Mutating a minibinder against pimeloyl-[acyl-carrier protein] methyl ester esterase

The target is pimeloyl-[acyl-carrier protein] methyl ester esterase from Marinobacterium: MSLYLEHHGNSGPELVLLHGWGLSSDIWAPVIDRLSPHYRLTLIDIPGLGKSAATENDSVAATAEALLEIAPQKALWIGWSLGGALALQVASVAPSRVSGLLMVAASPCFIQRDGWTSAMDSEVFEAFADGVALNPAKTLSRFAMLQTQGSQSARDELKQLKRVIAGAEPAALGSTLDLLREDLRPQLRALSVPTTLLLGLHDQLVPAALADAIAELNQAIEVQLFEHSAHLPFLAEPERFDAALNALAERSAEAVL

The starting binder has 63 residues: GMVRIRVEFEEFNEDSSRKIEEIYDVDADDDEALQAIQHRTFAKVINSEADEVDLEVTYEVID

Predicted structure:
Amino acid sequence: MSLYLEHHGNSGPELVLLHGWGLSSDIWAPVIDRLSPHYRLTLIDIPGLGKSAATENDSVAATAEALLEIAPQKALWIGWSLGGALALQVASVAPSRVSGLLMVAASPCFIQRDGWTSAMDSEVFEAFADGVALNPAKTLSRFAMLQTQGSQSARDELKQLKRVIAGAEPAALGSTLDLLREDLRPQLRALSVPTTLLLGLHDQLVPAALADAIAELNQAIEVQLFEHSAHLPFLAEPERFDAALNALAERSAEAVL
Amino acid sequence: GMVRIRVEFEEFNEDSSRKIEEIYDVDADDDEALQAIQHRTFAKVINSEADEVDLEVTYEVID
């Protein structure tokens, strides 16, 4: 199997949904019944994760090209965490294929750099990467715990994350982590498609302070802070998530007309 | 306003356990302090050599 996809819904706008690092498209299961009456969903396991084979070249650019080869010709793109960075790259290189971009608990640059502080400390990231190399099962379990802390529904979210992680044997867990090292701030600065970024106020991985940094990079991007969410706003605050998606879909349809 | 952040971290090994509690009273608008607590918590959880860990982070407005 080269790449794994699922399709849901029979009418309405096309949506592409990309999951986060270490997970799979199964994380989207709770949103399918709410969204599929109104949208045609394409859930993709990122190359090297879930049930998808790894690409030969594991750069953000090469991964985005692989996604474009199998994605609908025109869609709204929803990307969670790593999936948000990949969707940003897709929207940057192929804006005519992306009617709107919803970035969920995601960043154009996940790791701190000179002058870019609303991101993960580089030594903290390297400790995490070392853990993935040494003991991936233990490190993924702890990563799941960290994604949920501070959420109003942390316990239920943790059960969901553990179930999704247990159901997959990813082909390229370590090399796909390296995708998070890339700096996509130039892509975000130049981005022209209608875009919304959703951030959890208590997110342990993507700090809420990123909202101000995004505004300085591109004022056209709408940013929403979810007060009861950590790293999974689509699970913690499902009604607000759906409203944000529907509002973006309306903006995207009006921009075409 | 002021917020109390309680970080409860417990480590479990075959015959023992250890619980650490850290309490931070910070301004809710102090993004630098909040991020530092998050980074410390993340590093502690990832770097623990214990067999199992448990983490609970709670927020309380204390003005």

However plausible they look, the structures and binding effects here are all computed predictions, not measurements.

1. Q35M+N47L+Y59L: keep or toss, as far as binding goes? Toss; predicted binding worsens. The binder's helix trades two polar amides for hydrophobic side chains, and its third strand loses an aromatic ring. Neither version has a reliable placement on the target, so contacts cannot explain the drop. The starting binder remains the reference, the best design so far.

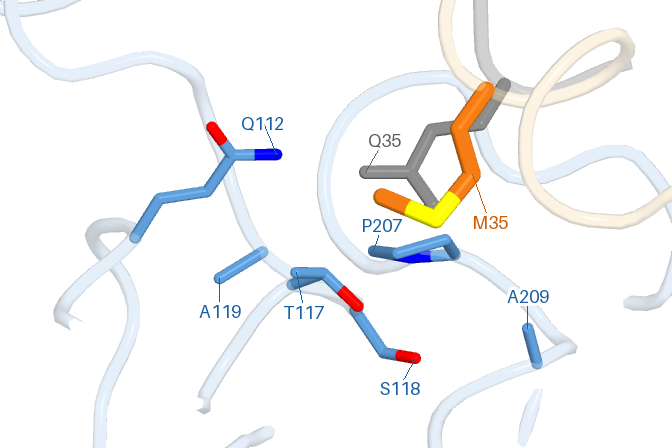
Q35M near target Thr117, Ala119 and Pro207, with the old side chain in gray, the new one in orange and target residues in blue. Each close-up shows one of several predicted models, with close polar atoms joined by dashes; a bond that most other predictions lack is treated as absent in the text.

2. If the budget covers only designs that improve binding, does A50V+L55R qualify? It doesn't; computed binding goes down. A binder loop gains a branched side chain, and a leucine in the third strand becomes a charged arginine. There is still no trustworthy complex to show which mutation hurts.

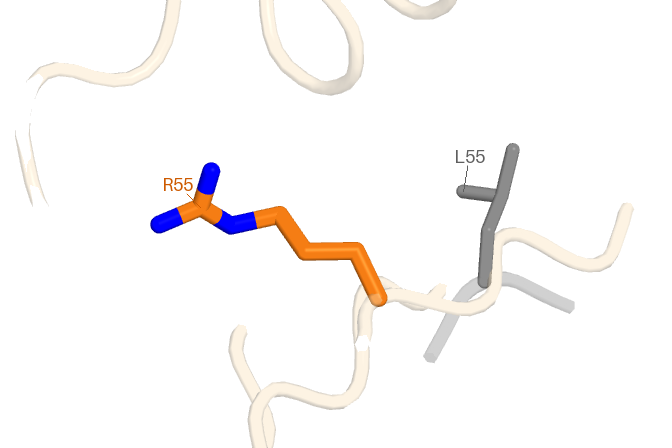
L55R, with the old binder laid onto the new pose and no target residue close enough to draw.

3. Is Q38I+E49L+Y59S predicted to bind the target more strongly? No, it appears comparable. The binder's helix and a loop become more hydrophobic, while the third strand swaps tyrosine for a small serine. How the binder docks remains uncertain, and the mutations are dropped.

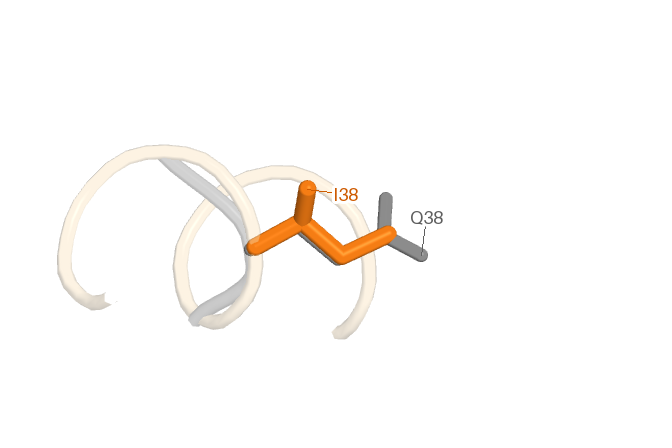
Q38I, with the old binder overlaid on the new pose and no target residue within drawing range.

4. Could E56D give the binder a tighter hold on the target? No, the modelled hold stays similar. Aspartate keeps the negative charge on the binder's third strand while shortening the side chain by one carbon. No dependable binding mode emerges, and the reference stands.

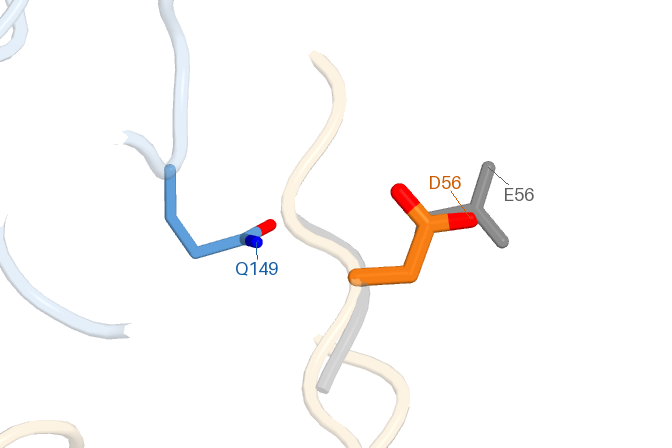
E56D beside target Gln149.

5. What does H39Q do to the binder's affinity for the target? It raises predicted affinity greatly. With histidine at this helix position, the binder has no convincing placement. With glutamine it has one, in which binder Gln39 hydrogen-bonds to the backbone of target Ala119 and Asp121 and rests against Met120. A flexible side chain ending in an amide probably meets this loop's backbone in a way the rigid histidine ring cannot. This design becomes the reference.

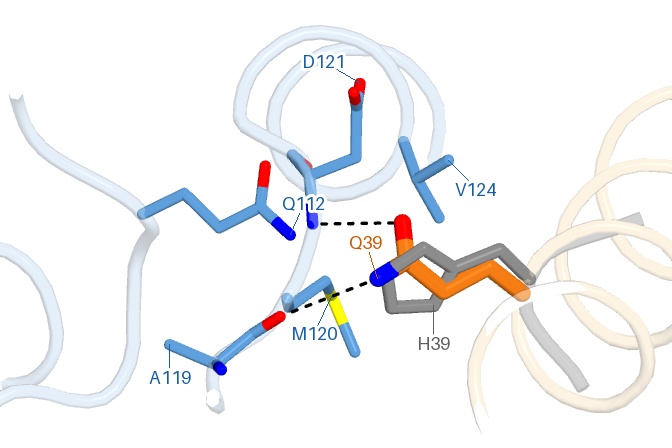
H39Q with target Ala119, Met120 and Asp121.

6. Is Q39N one to keep or to toss? Toss; binding is expected to be far worse. Binder Gln39's hydrogen bonds to target Ala119 and Asp121 and its contact with Met120 give way to an uncertain complex. Asparagine offers the same amide on a side chain one carbon shorter, which suggests that this position needs reach as well as polar chemistry.

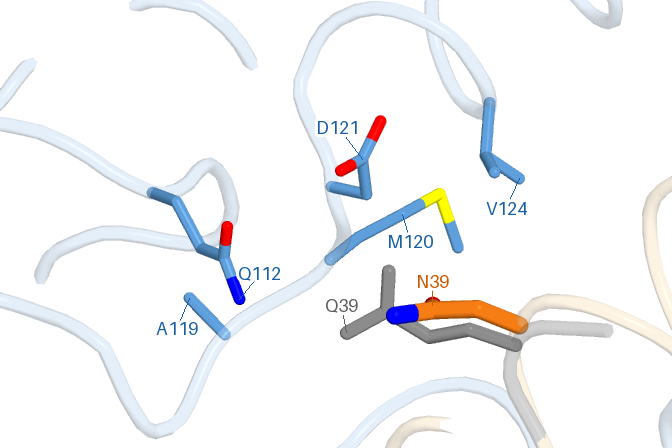
Q39N with target Ala119, Met120 and Asp121.

7. With room only for better binders, does Q38N+F42G+I46A make the cut? It doesn't; predicted binding falls steeply. In the reference helix, Gln38 lies against target Gln204, Phe42 nestles among target Met120, Val124, Phe128, Leu146 and Leu205, and Ile46 meets target Ala127, Phe128 and Leu146. The mutant no longer docks reliably. Stripping away so much hydrophobic surface is a likely cause, and glycine can also destabilize a helix, but the three effects cannot be separated.

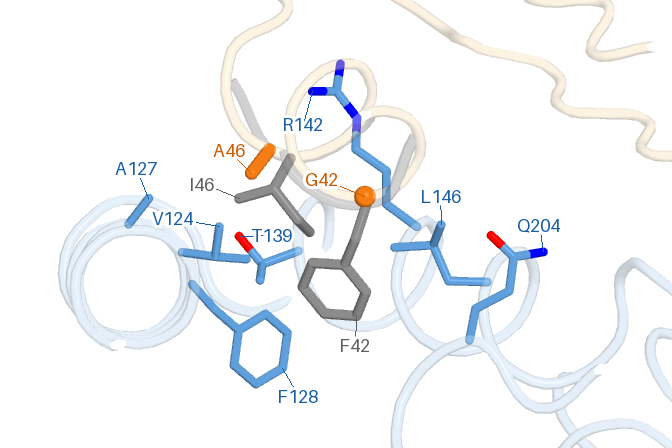
F42G+I46A laid onto the earlier design's pose, near target Val124, Phe128 and Leu146.

8. Is L34I+Q38K predicted to bind more strongly? Yes, it appears to. Binder position 34 makes no lasting target contact with either side chain. At binder position 38, glutamine simply leans on target Gln204, whereas lysine hydrogen-bonds to the backbone of target Leu201 and Asp203 and lies along His202, Asp203 and Gln204. Lysine's long chain and terminal amine suit backbone carbonyls, making it the likelier contributor, though it is not tested alone. Both mutations enter the reference.

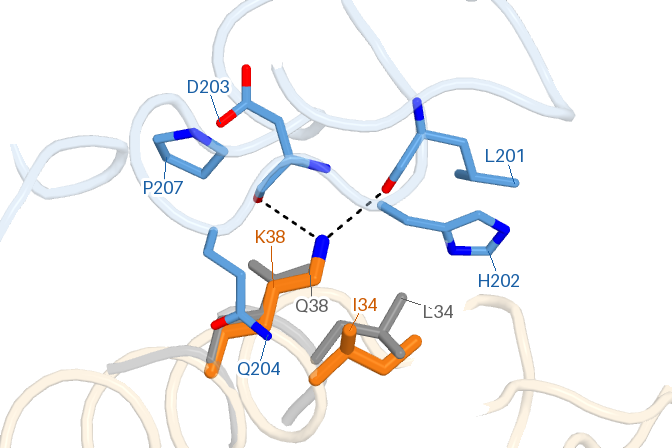
L34I+Q38K with target Leu201, His202, Asp203 and Gln204.

9. Could T41V+E56D+V57I tighten the binder's hold? Yes, the computed hold is tighter. The contacts hardly say why. Before and after, binder position 41 grazes target Gln204, binder position 56 grazes target Gln149, and binder position 57 sits against that same glutamine and hydrogen-bonds to it through its own backbone. Binder Lys38 even loses its packing against target Asp203. Better packing within the binder is one possibility. All three mutations carry forward.

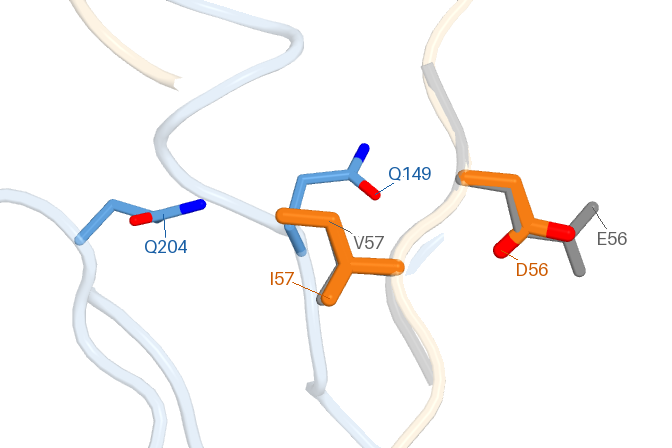
E56D+V57I with target Gln149 and Gln204.

10. How does V45W affect affinity? It lowers predicted affinity sharply. Val45 in the binder's helix fits against target Arg142 and Leu146, with a hydrogen bond from its backbone to the arginine. With tryptophan there, the binder has no credible placement. The large indole ring may be too bulky for a spot where the helix runs so close to the target.

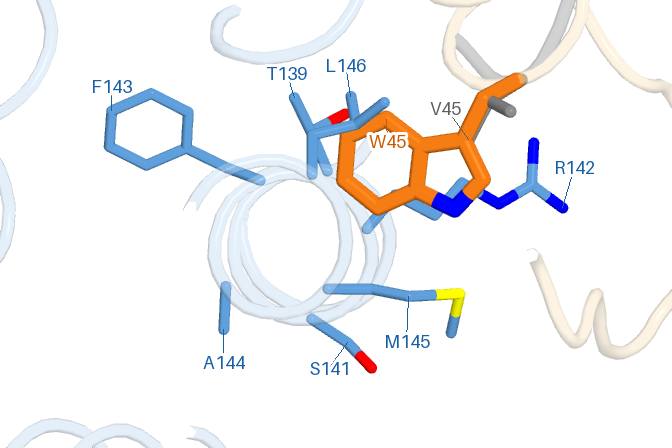
V45W laid onto the earlier design's pose, near target Arg142, Met145 and Leu146.

11. V45M+E49L+I57R: keep or toss? Toss; modelled binding is much worse. In the reference, binder Val45 engages target Arg142 and Leu146, binder Glu49 brushes target Lys138, and binder Ile57 both contacts and hydrogen-bonds to target Gln149. The mutant's docking is too uncertain to interpret. A longer side chain at 45 or a new charge at 57 could disturb the close fit, but no single mutation can be blamed.

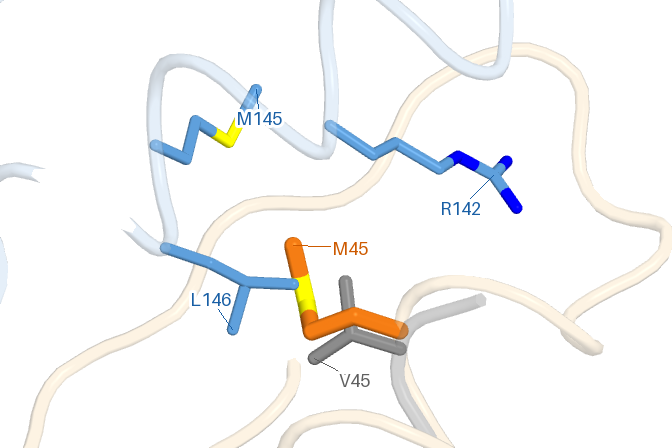
V45M with target Arg142, Met145 and Leu146.

12. If only improved binding earns a place, does A43L get one? It doesn't; predicted binding is flat. Binder Ala43 skims target Val124, and leucine adds only a glancing touch on target Ala127. Elsewhere, binder Gln39 gains packing against target Asp121, and binder Asp31 no longer sits near the like charge of target Asp212, without a net benefit. Position 43 seems too peripheral for the extra bulk to matter, and alanine stays.

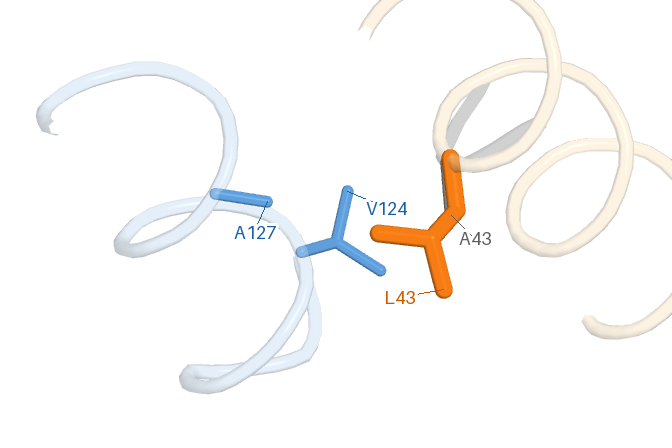
A43L with target Val124 and Ala127.

13. Is Q39N predicted to bind more strongly when made in the current reference? No, it appears to bind far more weakly. Here binder Gln39 rests on target Met120 and hydrogen-bonds to the backbone of target Asp121, while asparagine again leaves the complex poorly defined. The mutations adopted since design 6 apparently cannot make up for the shorter reach.

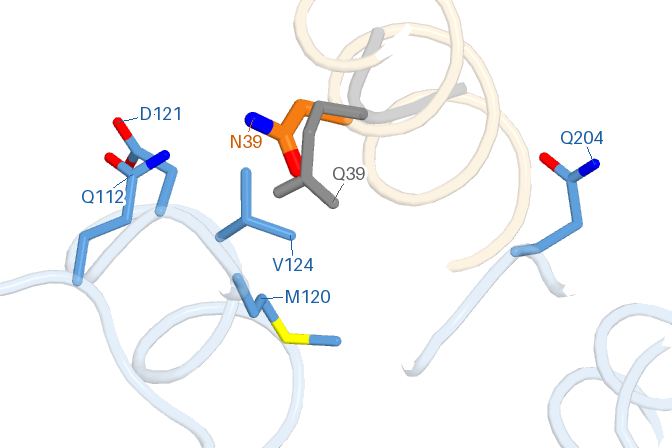
Q39N with target Met120, Asp121 and Val124.

14. Could K38E+F42I+S48P give a firmer hold on the target? No, the predicted hold is much looser. Binder Glu38 lacks lysine's hydrogen bonds to the target backbone and only skirts target Asp203, Gln204 and Pro207, as might be expected of a carboxylate facing carbonyls. Binder Ile42 keeps target Val124 and Leu146 but loses Met120, Phe128 and Leu205. Binder Pro48 touches target Arg142 without serine's backbone hydrogen bond.

The binder's backbone also loses bonds from Val45 and Ala50 to target Arg142, and from Ala50 to target Lys138. New hydrogen bonds from binder Ile46 and Tyr59, and a salt bridge between binder Glu52 and target Lys138, apparently fail to compensate. Any of the three mutations may contribute.

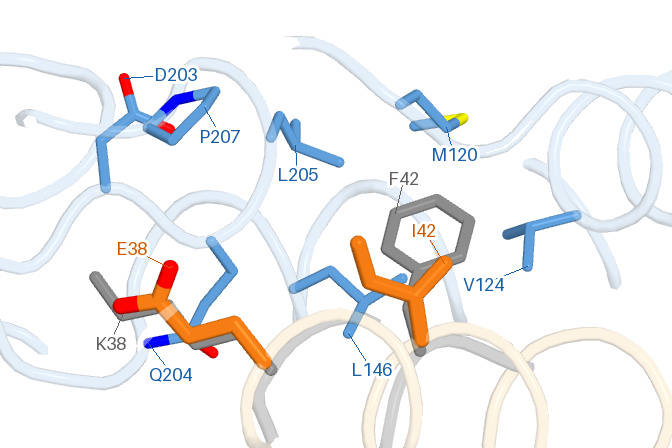
K38E+F42I with target Val124, Leu146, Asp203 and Gln204.

15. What does F42V+Y59F do to affinity? It lowers computed affinity by a wide margin. Binder Val42 retains target Val124 and Leu146 and picks up Gln204 but, like isoleucine, misses Met120, Phe128 and Leu205. Without its hydroxyl, binder residue 59 keeps target His202 and loses Gly150. Neither mutation is isolated, but the recurring loss suggests that small branched side chains cannot span the patch that phenylalanine covers.

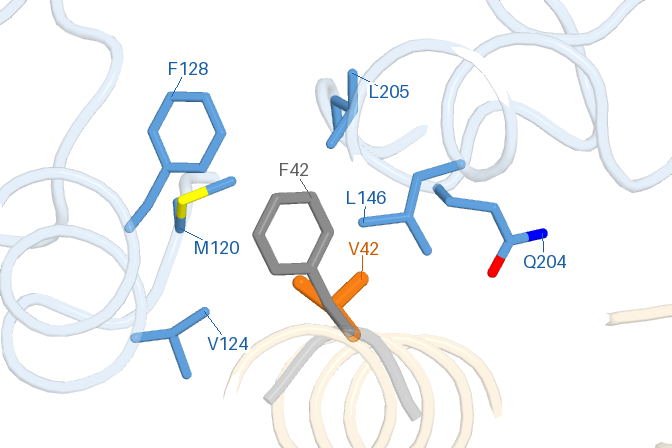
F42V among target Met120, Val124, Phe128, Leu146 and Leu205.

16. For binding, should E49P be kept or tossed? Either; predicted binding is essentially unaffected. Glu49 in the binder's loop makes only a faint contact with target Lys138, and proline makes no consistent contact at all. Binder Gln39 gains packing against target Asp121. Position 49 seems to contribute little and to tolerate a stiffer backbone. The reference retains glutamate.

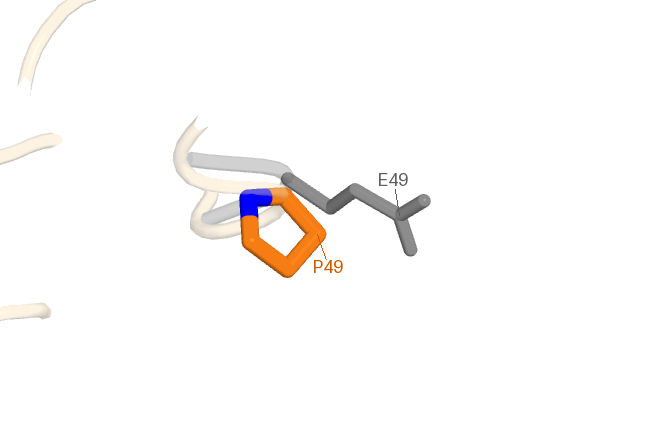
E49P, with no target residue near enough to draw.

17. On a budget reserved for binding gains, does S16G+E21L+E52D qualify? It qualifies; modelled binding goes up. Binder positions 16 and 21 lie in the second strand and 52 in the third, and none keeps up a contact with the target before or after. The visible difference is that binder Leu55 now presses against target Leu146. A small adjustment of the binder's sheet could be responsible, though the contacts do not identify which mutation matters. This design becomes the reference.

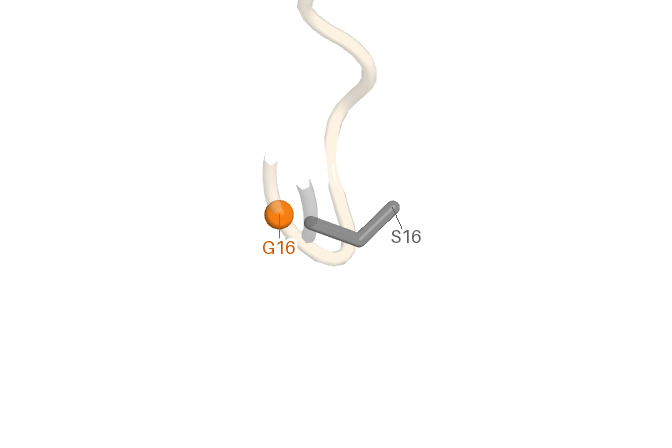
S16G, with no target residue within drawing range.

18. Is V45W predicted to strengthen binding in this new reference? No, binding appears far weaker. This time the complex can be interpreted. Binder Trp45 keeps valine's contacts with target Arg142 and Leu146, adds Met145, and hydrogen-bonds to the arginine's backbone in place of the bond from valine's own backbone. Binder Tyr59 also gains a hydrogen bond to target Gln204. However, binder Lys38, Ile46 and Val53 lose their packing against target His202, Leu146 and Met145, respectively. The big ring seems to make its own contacts at the expense of the wider fit.

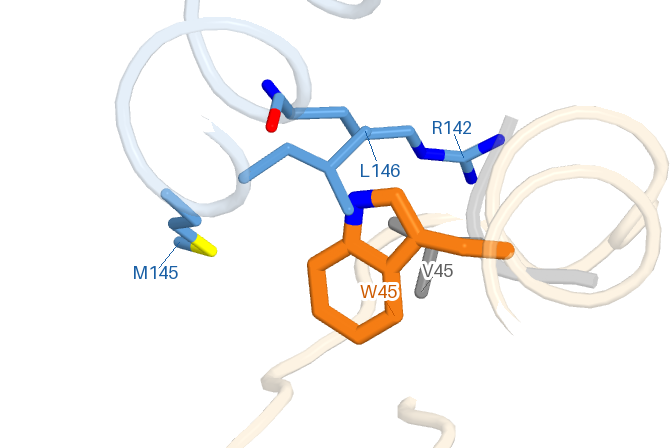
V45W with target Arg142, Met145 and Leu146.

The best design overall is design 17, which carries S16G+E21L+L34I+Q38K+H39Q+T41V+E52D+E56D+V57I and is predicted to bind far better than the starting binder, with a confidently modelled interface.

Its sequence is: GMVRIRVEFEEFNEDGSRKILEIYDVDADDDEAIQAIKQRVFAKVINSEADDVDLDITYEVID

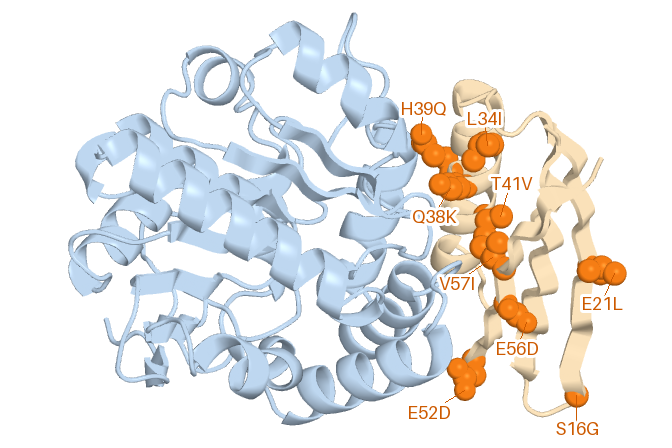
The whole final complex, with the target in pale blue, the binder in pale orange and side chains that differ from the start as orange spheres.

For this target, the predictions favor a binder helix that combines a hydrophobic anchor with long polar side chains. Binder Phe42 covers target Met120, Val124, Phe128, Leu146 and Leu205, supported by binder Ile46 and a compact Val45. Binder Gln39, the one mutation that brings a large gain by itself, reaches the backbone of target Asp121. Likewise, binder Gln35 bonds to the backbone of target Thr117 and Ala119, and binder Lys38 to that of target Leu201 and Asp203.

The binder's own backbone supplies further hydrogen bonds: Val45, Ser48 and Ala50 to target Arg142, Ala50 to target Lys138, and Leu55 and Ile57 to target Gln149. Along the binder's third strand, Val53, Leu55, Ile57 and Tyr59 add aliphatic and aromatic packing.

The predictions argue against histidine or asparagine at binder position 39 and tryptophan at 45. Less directly, since the evidence comes from combined mutations, they disfavor shrinking Phe42 or putting a negative charge at 38. Binder positions 43 and 49 tolerate the single mutations tried but gain nothing from them.